# Side-chain replacements in a nanobody against a head decoration protein

The target is a head decoration protein from Eubacteriales, possibly a single domain of it.

Target sequence: MKVEKGKLIKESLNILASEKFTAFTYTVPASKGEMVEGRKIVKAGTILPENDATAKGVLLDDVDVTNGDNLGALIEQGFILKDRLPIAPATEAITALKQITFK

The binder is a 121-residue nanobody.

Starting sequence: QVQLQESGGGLVQAGGSLRLSCAASGTGDSSYPMGWYRQAPGKEREFVAAINYRDQKSYADSVKGRFTISRDNAKNTVYLQMNSLKPEDTAVYYCAVFMLDRGRMRLTQYWGQGTQVTVSS

The two are predicted to dock like this:
């Protein structure tokens, strides 16, 4: 995600296969962020809280956590292009995310 | 058109309390997640607190135990009760609503104009 002088400019790949999805608000922990060009970013497609049996959803958009935890949205139901995710979903996460179809 | 109007800011002594309000309009019937961010002079805007339509609440570590977010759905208004205020809480506080843009498959953020909170020692 890039910002240009008061304007948001998207660069993220779209991980959704269709616009038929649901999502809920989630506070994304800064501990999940990786440094990207001077910013700490949790990438779209990250499975949260963990990529395991505790999974609650898949992050919809990049979230900037440079200044601490920040608000994002977790996809809980929908169709996701697994090859566009930053890390492949673990089998346990796929099982936990019953309303998501990974294609 | 989404409009957010913050109020309740002001000057307060350290240890004091303030209650911020944010009235939202133009969001339709949906109860979108709402929250508060703040920006101190020379610093970037940072997350403070949020509440979703199920009254699930989240807070930045720096304000946990001191700030409480709440919502009055009848008035489409979110509140931030700020207790035990410290000089480092001095900032412009912004109300935000987060709406899903299904056509673009992304989250769109709408911001108010902000309300100044100044905490003096």
């Amino acid at each position: 995600m890039k910002v240009e002088k008061g304007k948001l400019i998207k660069e993220s790949l779209n991980i959704l296969a269709s616009e038929k999805f649901t999502a809920f608000t989630y506070t994304v922990p800064a501990s999940k962020g990786e440094m990207v060009e001077g910013r700490k970013i949790v990438k779209a497609g990250t499975i949260l809280p963990e990529n395991d049996a505790t999974a609650k959803g898949v992050l919809l958009d990049d979230v900037d956590v440079t200044n601490g935890d920040n608000l994002g949205a977790l996809i809980e139901q929908g169709f996701i292009l697994k090859d566009r995710l930053p890390i492949a979903p673990a089998t346990e996460a796929i099982t936990a995310l019953k309303q998501i179809t990974f294609k | 058109q989404v409009q957010l109007q913050e109020s309740g800011g002001g000057l307060v002594q350290a240890g004091g309390s303030l209650r911020l309000s944010c009235a939202a309009s133009g969001t339709g019937d949906s109860s979108y997640p709402m929250g508060w961010y703040r920006q101190a002079p020379g610093k970037e805007r940072e997350f403070v607190a949020a509440i979703n339509y199920r009254d699930q609440k989240s807070y930045a570590d720096s304000v946990k135990g001191r700030f409480t977010i709440s919502r009055d759905n009848a008035k489409n208004t979110v509140y931030l009760q700020m207790n035990s205020l410290k000089p480092e809480d001095t900032a412009v506080y912004y109300c935000a609503v987060f709406m899903l843009d299904r056509g673009r498959m992304r989250l769109t953020q709408y911001w108010g104009q902000g309300t100044q909170v100044t905490v003096s020692s």

The site spans target strands bearing Thr22 to Thr25, Thr27, Arg39, Asn70 to Ala73 and Glu76, plus loops that include Leu16, Glu19, Phe21 and Asp69.

Nothing here is measured; every structure and effect is predicted. Each design is compared with the parent, the best design so far. Numbering is sequential along each chain rather than by an antibody scheme, and residues belong to the binder unless marked as the target's.

## Leu100Val, Arg104Ser and Arg106Tyr

A note on Leu100Val, Arg104Ser and Arg106Tyr: they weaken predicted affinity. In the parent's CDR3, Leu100 rests on target Phe21 and Arg106 on target Leu8, while Arg104 has no lasting contact. The shorter valine may reach less well, but this design cannot be placed reliably on the target, so the cause is uncertain.

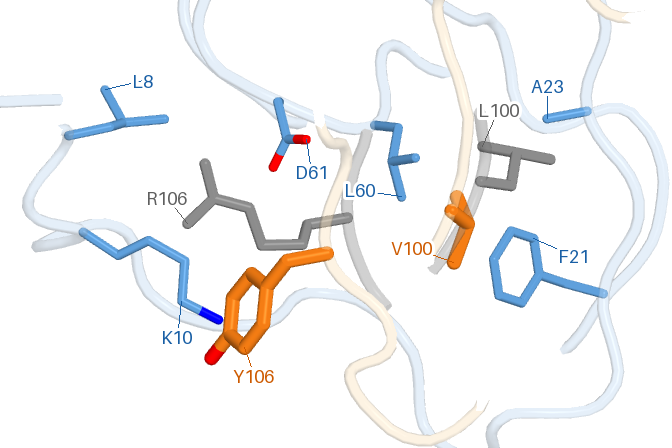
Arg106Tyr and Leu100Val laid onto the parent's pose near target Leu8 and Phe21, with old side chains gray, new ones orange and target residues blue. Each close-up shows one of several predicted models, with close polar atoms joined by dashes; some don't hold up in repeat predictions, and the text doesn't count them.

## Leu100Ile and Met105Arg

In the computation, Leu100Ile with Met105Arg strengthens binding. Ile100 keeps target Phe21 and adds target Ala23, suggesting that its branched shape suits this nonpolar patch. Arg105 retains most of methionine's packing, gives up target Glu19 and hydrogen-bonds to the backbone of target Leu16. Either replacement could be responsible, and both pass into the new parent.

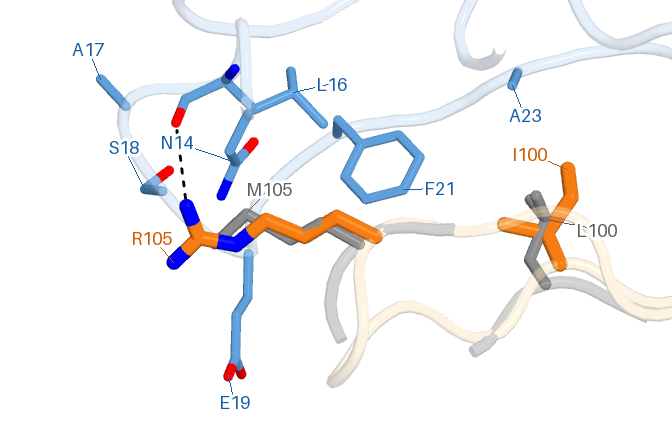
Met105Arg and Leu100Ile with target Leu16, Phe21 and Ala23.

## Pro33Ala and Ser58Arg

When it comes to Pro33Ala and Ser58Arg, predicted binding gets much worse. In the parent, Pro33 of CDR1 lies against target Thr25, and Ser58 of CDR2 hydrogen-bonds to target Thr27. Arginine may be too bulky for the serine's place, though no dependable model emerges to confirm it.

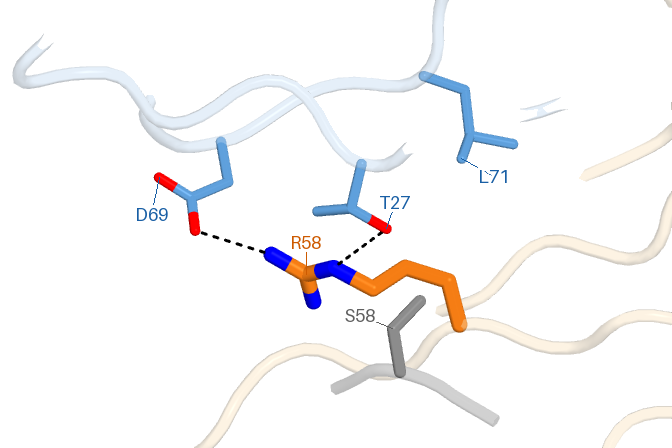
Ser58Arg with target Thr27, Asp69 and Leu71.

## Tyr53Phe, Arg54Ser and Ile100Leu

Tyr53Phe, Arg54Ser and Ile100Leu lower predicted affinity. The two CDR2 positions lose their faint contacts with target Phe24 and Glu76, respectively. Leu100 holds target Phe21 but loses target Ala23, and framework Phe47 also leaves the target, so the loss may have several sources.

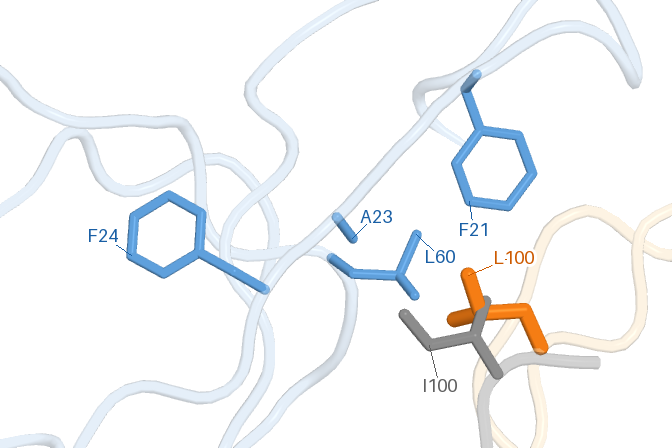
Ile100Leu with target Phe21, Ala23 and Phe24.

## Ile100Val and Arg102Trp

The computation has Ile100Val with Arg102Trp weakening binding sharply. The parent's Arg102 packs against target Phe21 and hydrogen-bonds to its backbone. Rigid tryptophan may be unable to do both, and valine trims the nonpolar surface at 100. With no trustworthy binding geometry, these remain guesses.

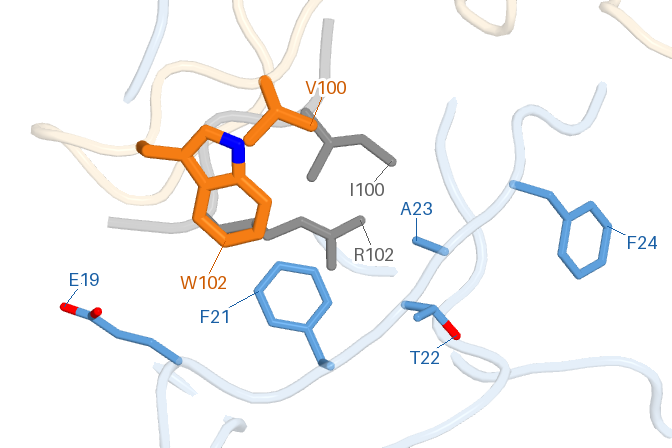
Arg102Trp and Ile100Val laid onto the parent's pose near target Phe21 and Ala23.

## Asn52Gly, Ile100Leu and Arg106Leu

With Asn52Gly, Ile100Leu and Arg106Leu, predicted binding gets far worse, and the nanobody finds no reliable position. In the parent, Asn52 only grazes target Thr25, and Arg106 target Leu60 and Asp61. Such light contacts explain little, although glycine could loosen CDR2.

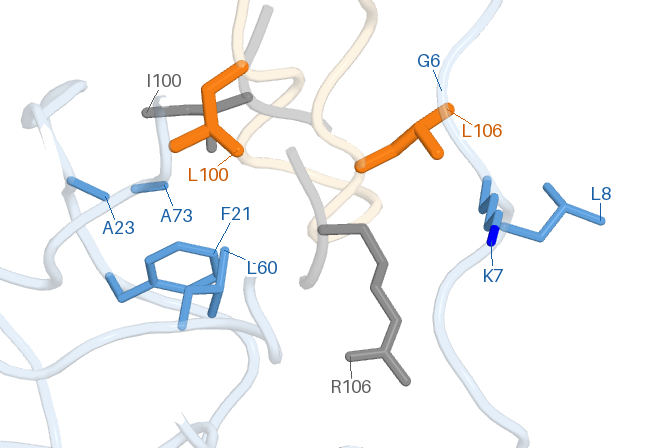
Ile100Leu and Arg106Leu with target Leu8, Phe21 and Leu60.

## Ile100Trp, Arg104Gln and Arg105Leu

Ile100Trp, Arg104Gln and Arg105Leu greatly reduce predicted affinity. Tryptophan is much larger than isoleucine, leucine's side chain cannot make Arg105's hydrogen bond to target Leu16, and CDR3 loses two positive charges. The modelled complex is too uncertain to show which matters.

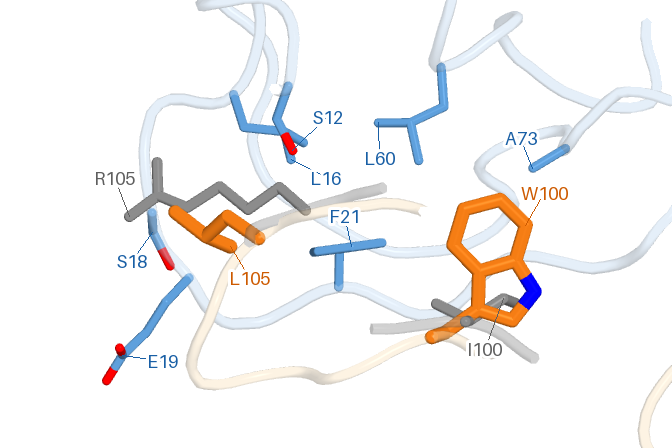
Arg105Leu and Ile100Trp with target Leu16, Phe21 and Leu60.

## Pro33Tyr, Asn52Arg and Phe98Gly

In the model, Pro33Tyr, Asn52Arg and Phe98Gly weaken binding. Tyr33 keeps target Thr25 and adds target Leu71, while Arg52 settles against that same threonine. However, glycine removes the CDR3 ring that covered target Leu71, the nanobody shifts, and Phe47 loses its contacts. The new packing apparently does not compensate.

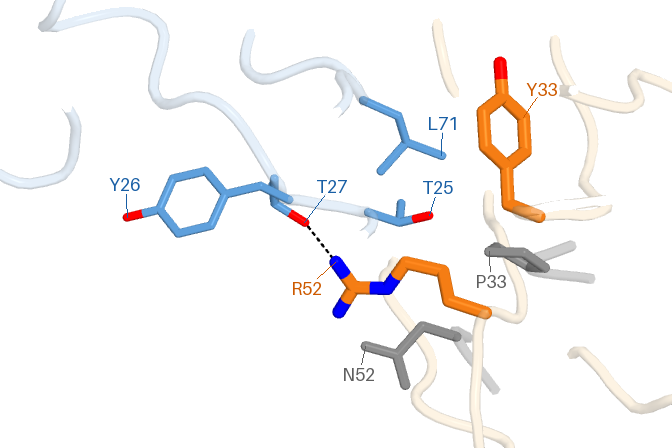
Asn52Arg and Pro33Tyr with target Thr25 and Leu71.

## Phe98Leu and Arg105His

As for Phe98Leu with Arg105His, predicted binding gets worse. Leu98 still meets target Leu71, with a smaller side chain. His105 exchanges the backbone hydrogen bond to target Leu16 for a bond to target Asn14, and neither it nor Arg102 now packs on target Phe21. Thinner coverage of these nonpolar residues may be the cost.

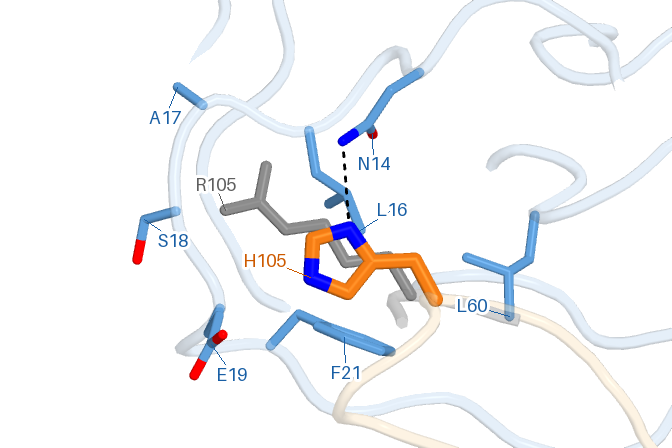
Arg105His with target Asn14, Leu16, Glu19 and Phe21.

## Arg102Tyr, Arg105Asn and Leu107Lys

Arg102Tyr, Arg105Asn and Leu107Lys cut predicted affinity sharply and leave no credible placement. All three alter CDR3 residues that touch the target. Leu107 lies over target Gly72 and Ala73 in the parent, a surface that probably suits leucine better than charged lysine.

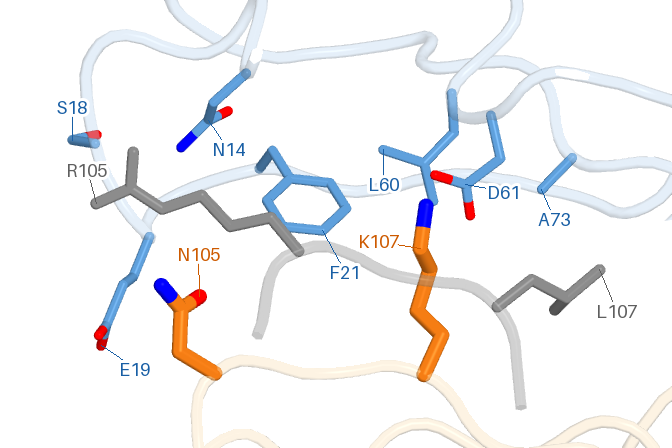
Arg105Asn and Leu107Lys laid onto the parent's pose near target Asn14, Asp61 and Ala73.

## Tyr32Asn, Pro33Ala and Arg102Gln

The computation finds that Tyr32Asn, Pro33Ala and Arg102Gln strengthen binding greatly, making this design the parent. The replaced positions change little: Asn32 now brushes target Thr25, Ala33 packs there as proline did, and Gln102 preserves both contacts with target Phe21 without a charge.

Elsewhere, Tyr37 and Asn52 gain hydrogen bonds to the backbones of target Leu71 and Thr25, respectively, and Ile100 reaches target Phe24, although Arg105 loses its backbone bond. Smaller CDR1 residues may let the nanobody sit closer. Since Pro33Ala is tolerated here, Ser58Arg becomes the likelier cause of their earlier joint loss.

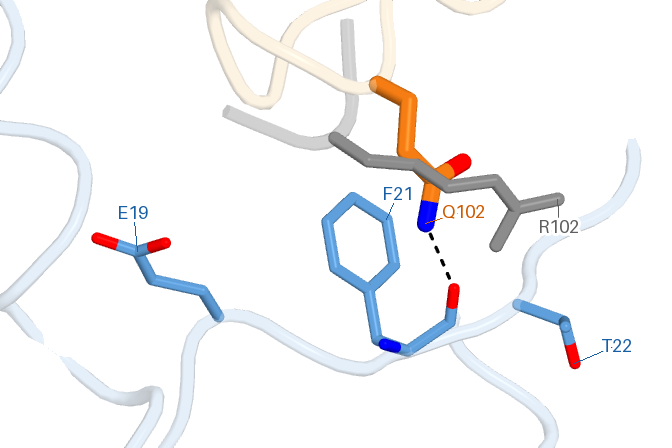
Arg102Gln with target Glu19, Phe21 and Thr22.

## Asn32Val, Arg54Ser and Phe98Trp

Turning to Asn32Val, Arg54Ser and Phe98Trp, predicted binding gets worse. Val32 packs on target Thr25, and Trp98 stays on target Leu71. But the parent's Arg54 now lies against target Phe24 and forms a salt bridge with target Glu76, and serine does neither. The nanobody also shifts, and Tyr37 loses its backbone bond.

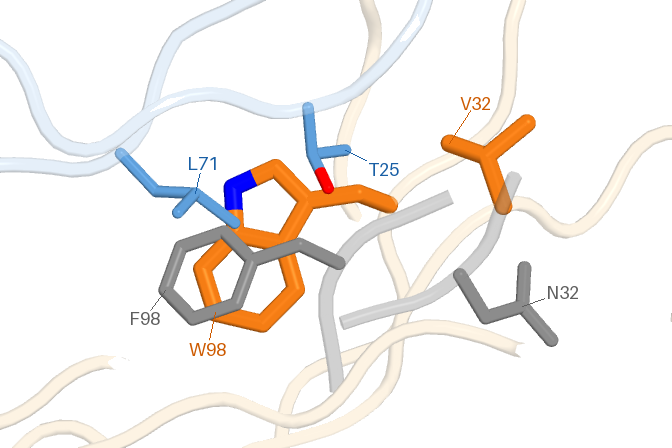
Phe98Trp and Asn32Val with target Thr25 and Leu71.

## Ser31Gly, Ile100Phe and Arg105Phe

Ser31Gly, Ile100Phe and Arg105Phe weaken predicted affinity severely. Gly31 merely skims target Thr25. Phe100 keeps target Ala23 and picks up target Phe21, but loses isoleucine's contacts with target Phe24, Thr25 and Ala73. Phe105 trades target Leu16 for target Phe21. The rings may hold CDR3 away from the strands.

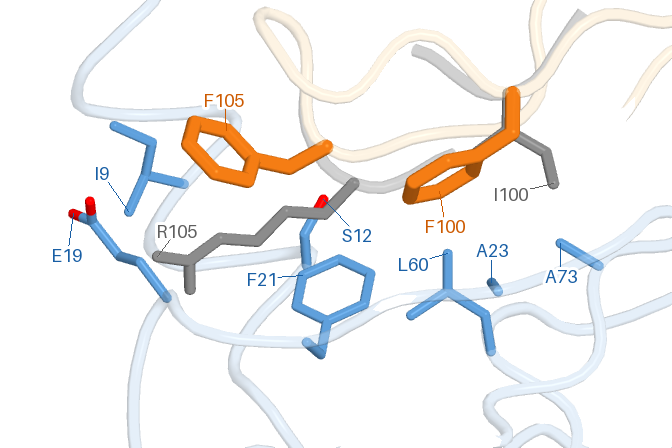
Arg105Phe and Ile100Phe with target Glu19, Phe21, Ala23 and Ala73.

## Asn52Asp, Ile100Tyr and Arg105Tyr

In the model, Asn52Asp, Ile100Tyr and Arg105Tyr weaken binding greatly. Asp52 loses the hydrogen bond to target Thr25's backbone, perhaps because it lacks asparagine's amide donor. Tyr100 repeats phenylalanine's narrower contacts. Tyr105 hydrogen-bonds to target Glu19 but leaves target Leu16, so one new polar contact does not appear to offset the losses.

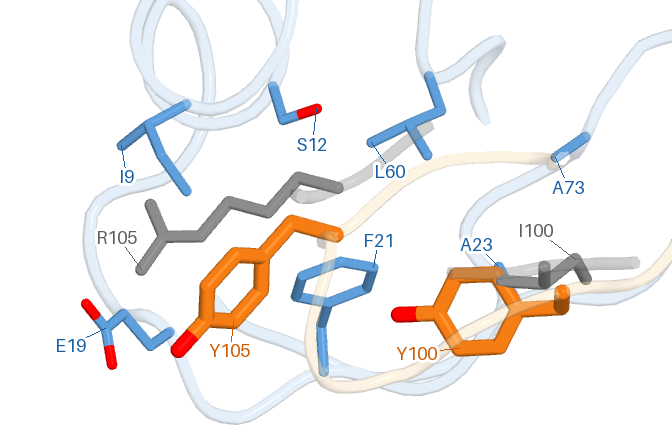
Arg105Tyr and Ile100Tyr with target Glu19, Phe21 and Ala23.

## Gly28Ser, Gln56Val and Arg104His

With Gly28Ser, Gln56Val and Arg104His, predicted binding gets worse. Positions 28 and 104 make no persistent contact before or after, and Val56 loses only a light touch on target Phe24 and Thr25. Yet Asn52, Arg54 and Ile100 each lose a contact with those target residues, suggesting an indirect effect on loop shape.

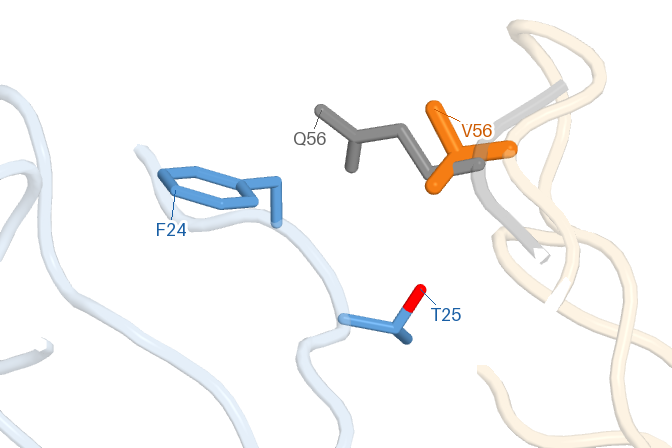
Gln56Val with target Phe24 and Thr25.

## Tyr53Glu, Asp101Ser and Thr108Leu

Tyr53Glu, Asp101Ser and Thr108Leu improve predicted affinity, and all enter the parent. Where tyrosine had no stable contact, Glu53 packs on target Phe24 and Thr25 and hydrogen-bonds to the threonine's backbone and side chain. A carboxylate is well suited to accepting such bonds. Ser101 just brushes target Phe21, and Leu108 makes no lasting contact. Glu53 is the most visible contributor, but it is not tested alone, and the nanobody also shifts.

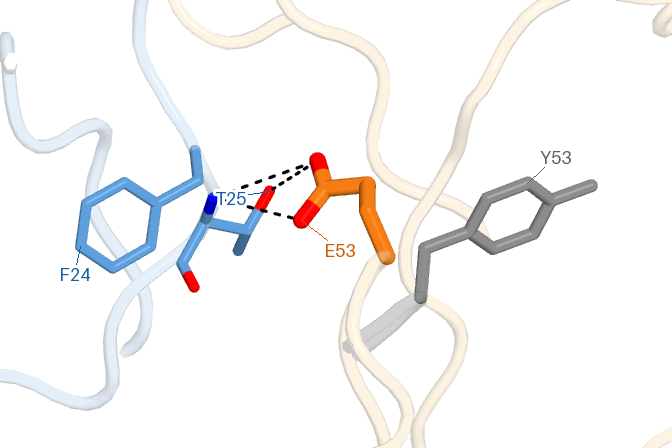
Tyr53Glu with target Phe24 and Thr25.

## Arg54Gln, Ile100Leu and Arg105His

In the computation, Arg54Gln, Ile100Leu and Arg105His weaken binding. Neutral Gln54 cannot form the salt bridge and only grazes target Phe24 and Glu76. Leu100 loses target Phe24 and Ala73. His105 keeps target Leu16 and adds target Glu19, which seems too little in return.

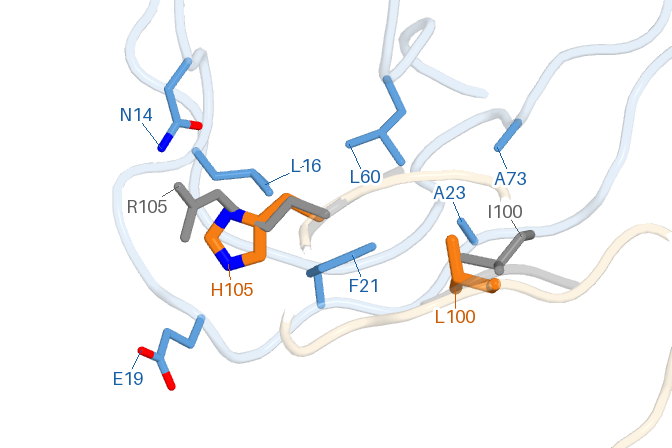
Ile100Leu and Arg105His with target Leu16, Glu19, Phe21 and Ala73.

## The resulting nanobody

The best design carries Tyr32Asn, Pro33Ala, Tyr53Glu, Leu100Ile, Asp101Ser, Arg102Gln, Met105Arg and Thr108Leu. It is predicted to bind far better than the starting nanobody, with a confidently modelled interface.

Final sequence: QVQLQESGGGLVQAGGSLRLSCAASGTGDSSNAMGWYRQAPGKEREFVAAINERDQKSYADSVKGRFTISRDNAKNTVYLQMNSLKPEDTAVYYCAVFMISQGRRRLLQYWGQGTQVTVSS

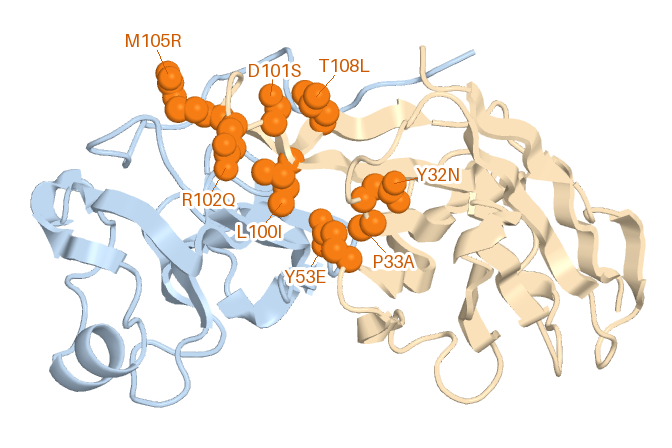
The whole final complex, with the target pale blue, the binder pale orange and side chains that differ from the start as orange spheres.

## What this target wants from a binder

Because the replacements come in groups, each preference is an inference. In CDR3, the predictions favor isoleucine at 100, spanning target Phe21, Ala23, Phe24 and Ala73. They also favor a flexible hydrogen bond donor such as Gln102 beside target Phe21, Arg105 against target Leu16, and nonpolar Phe98 and Leu107 around target Leu71.

In CDR1 and CDR2, they favor small Ala33 and the hydrogen-bonding pair Asn52 and Glu53 at target Thr25, positive Arg54 opposite target Glu76, and compact Ser58 at target Thr27. The framework also contributes, although it is never varied: Tyr37 bonds to target Asn70 and Leu71, Glu44 pairs with target Arg39, and Phe47 lies on target Thr27 and Asp69.

The predictions disfavor designs with aromatic rings at 100, 102 or 105, a return to leucine or a smaller residue at 100, a bulky residue at 58, or the loss of Arg54 or Phe98.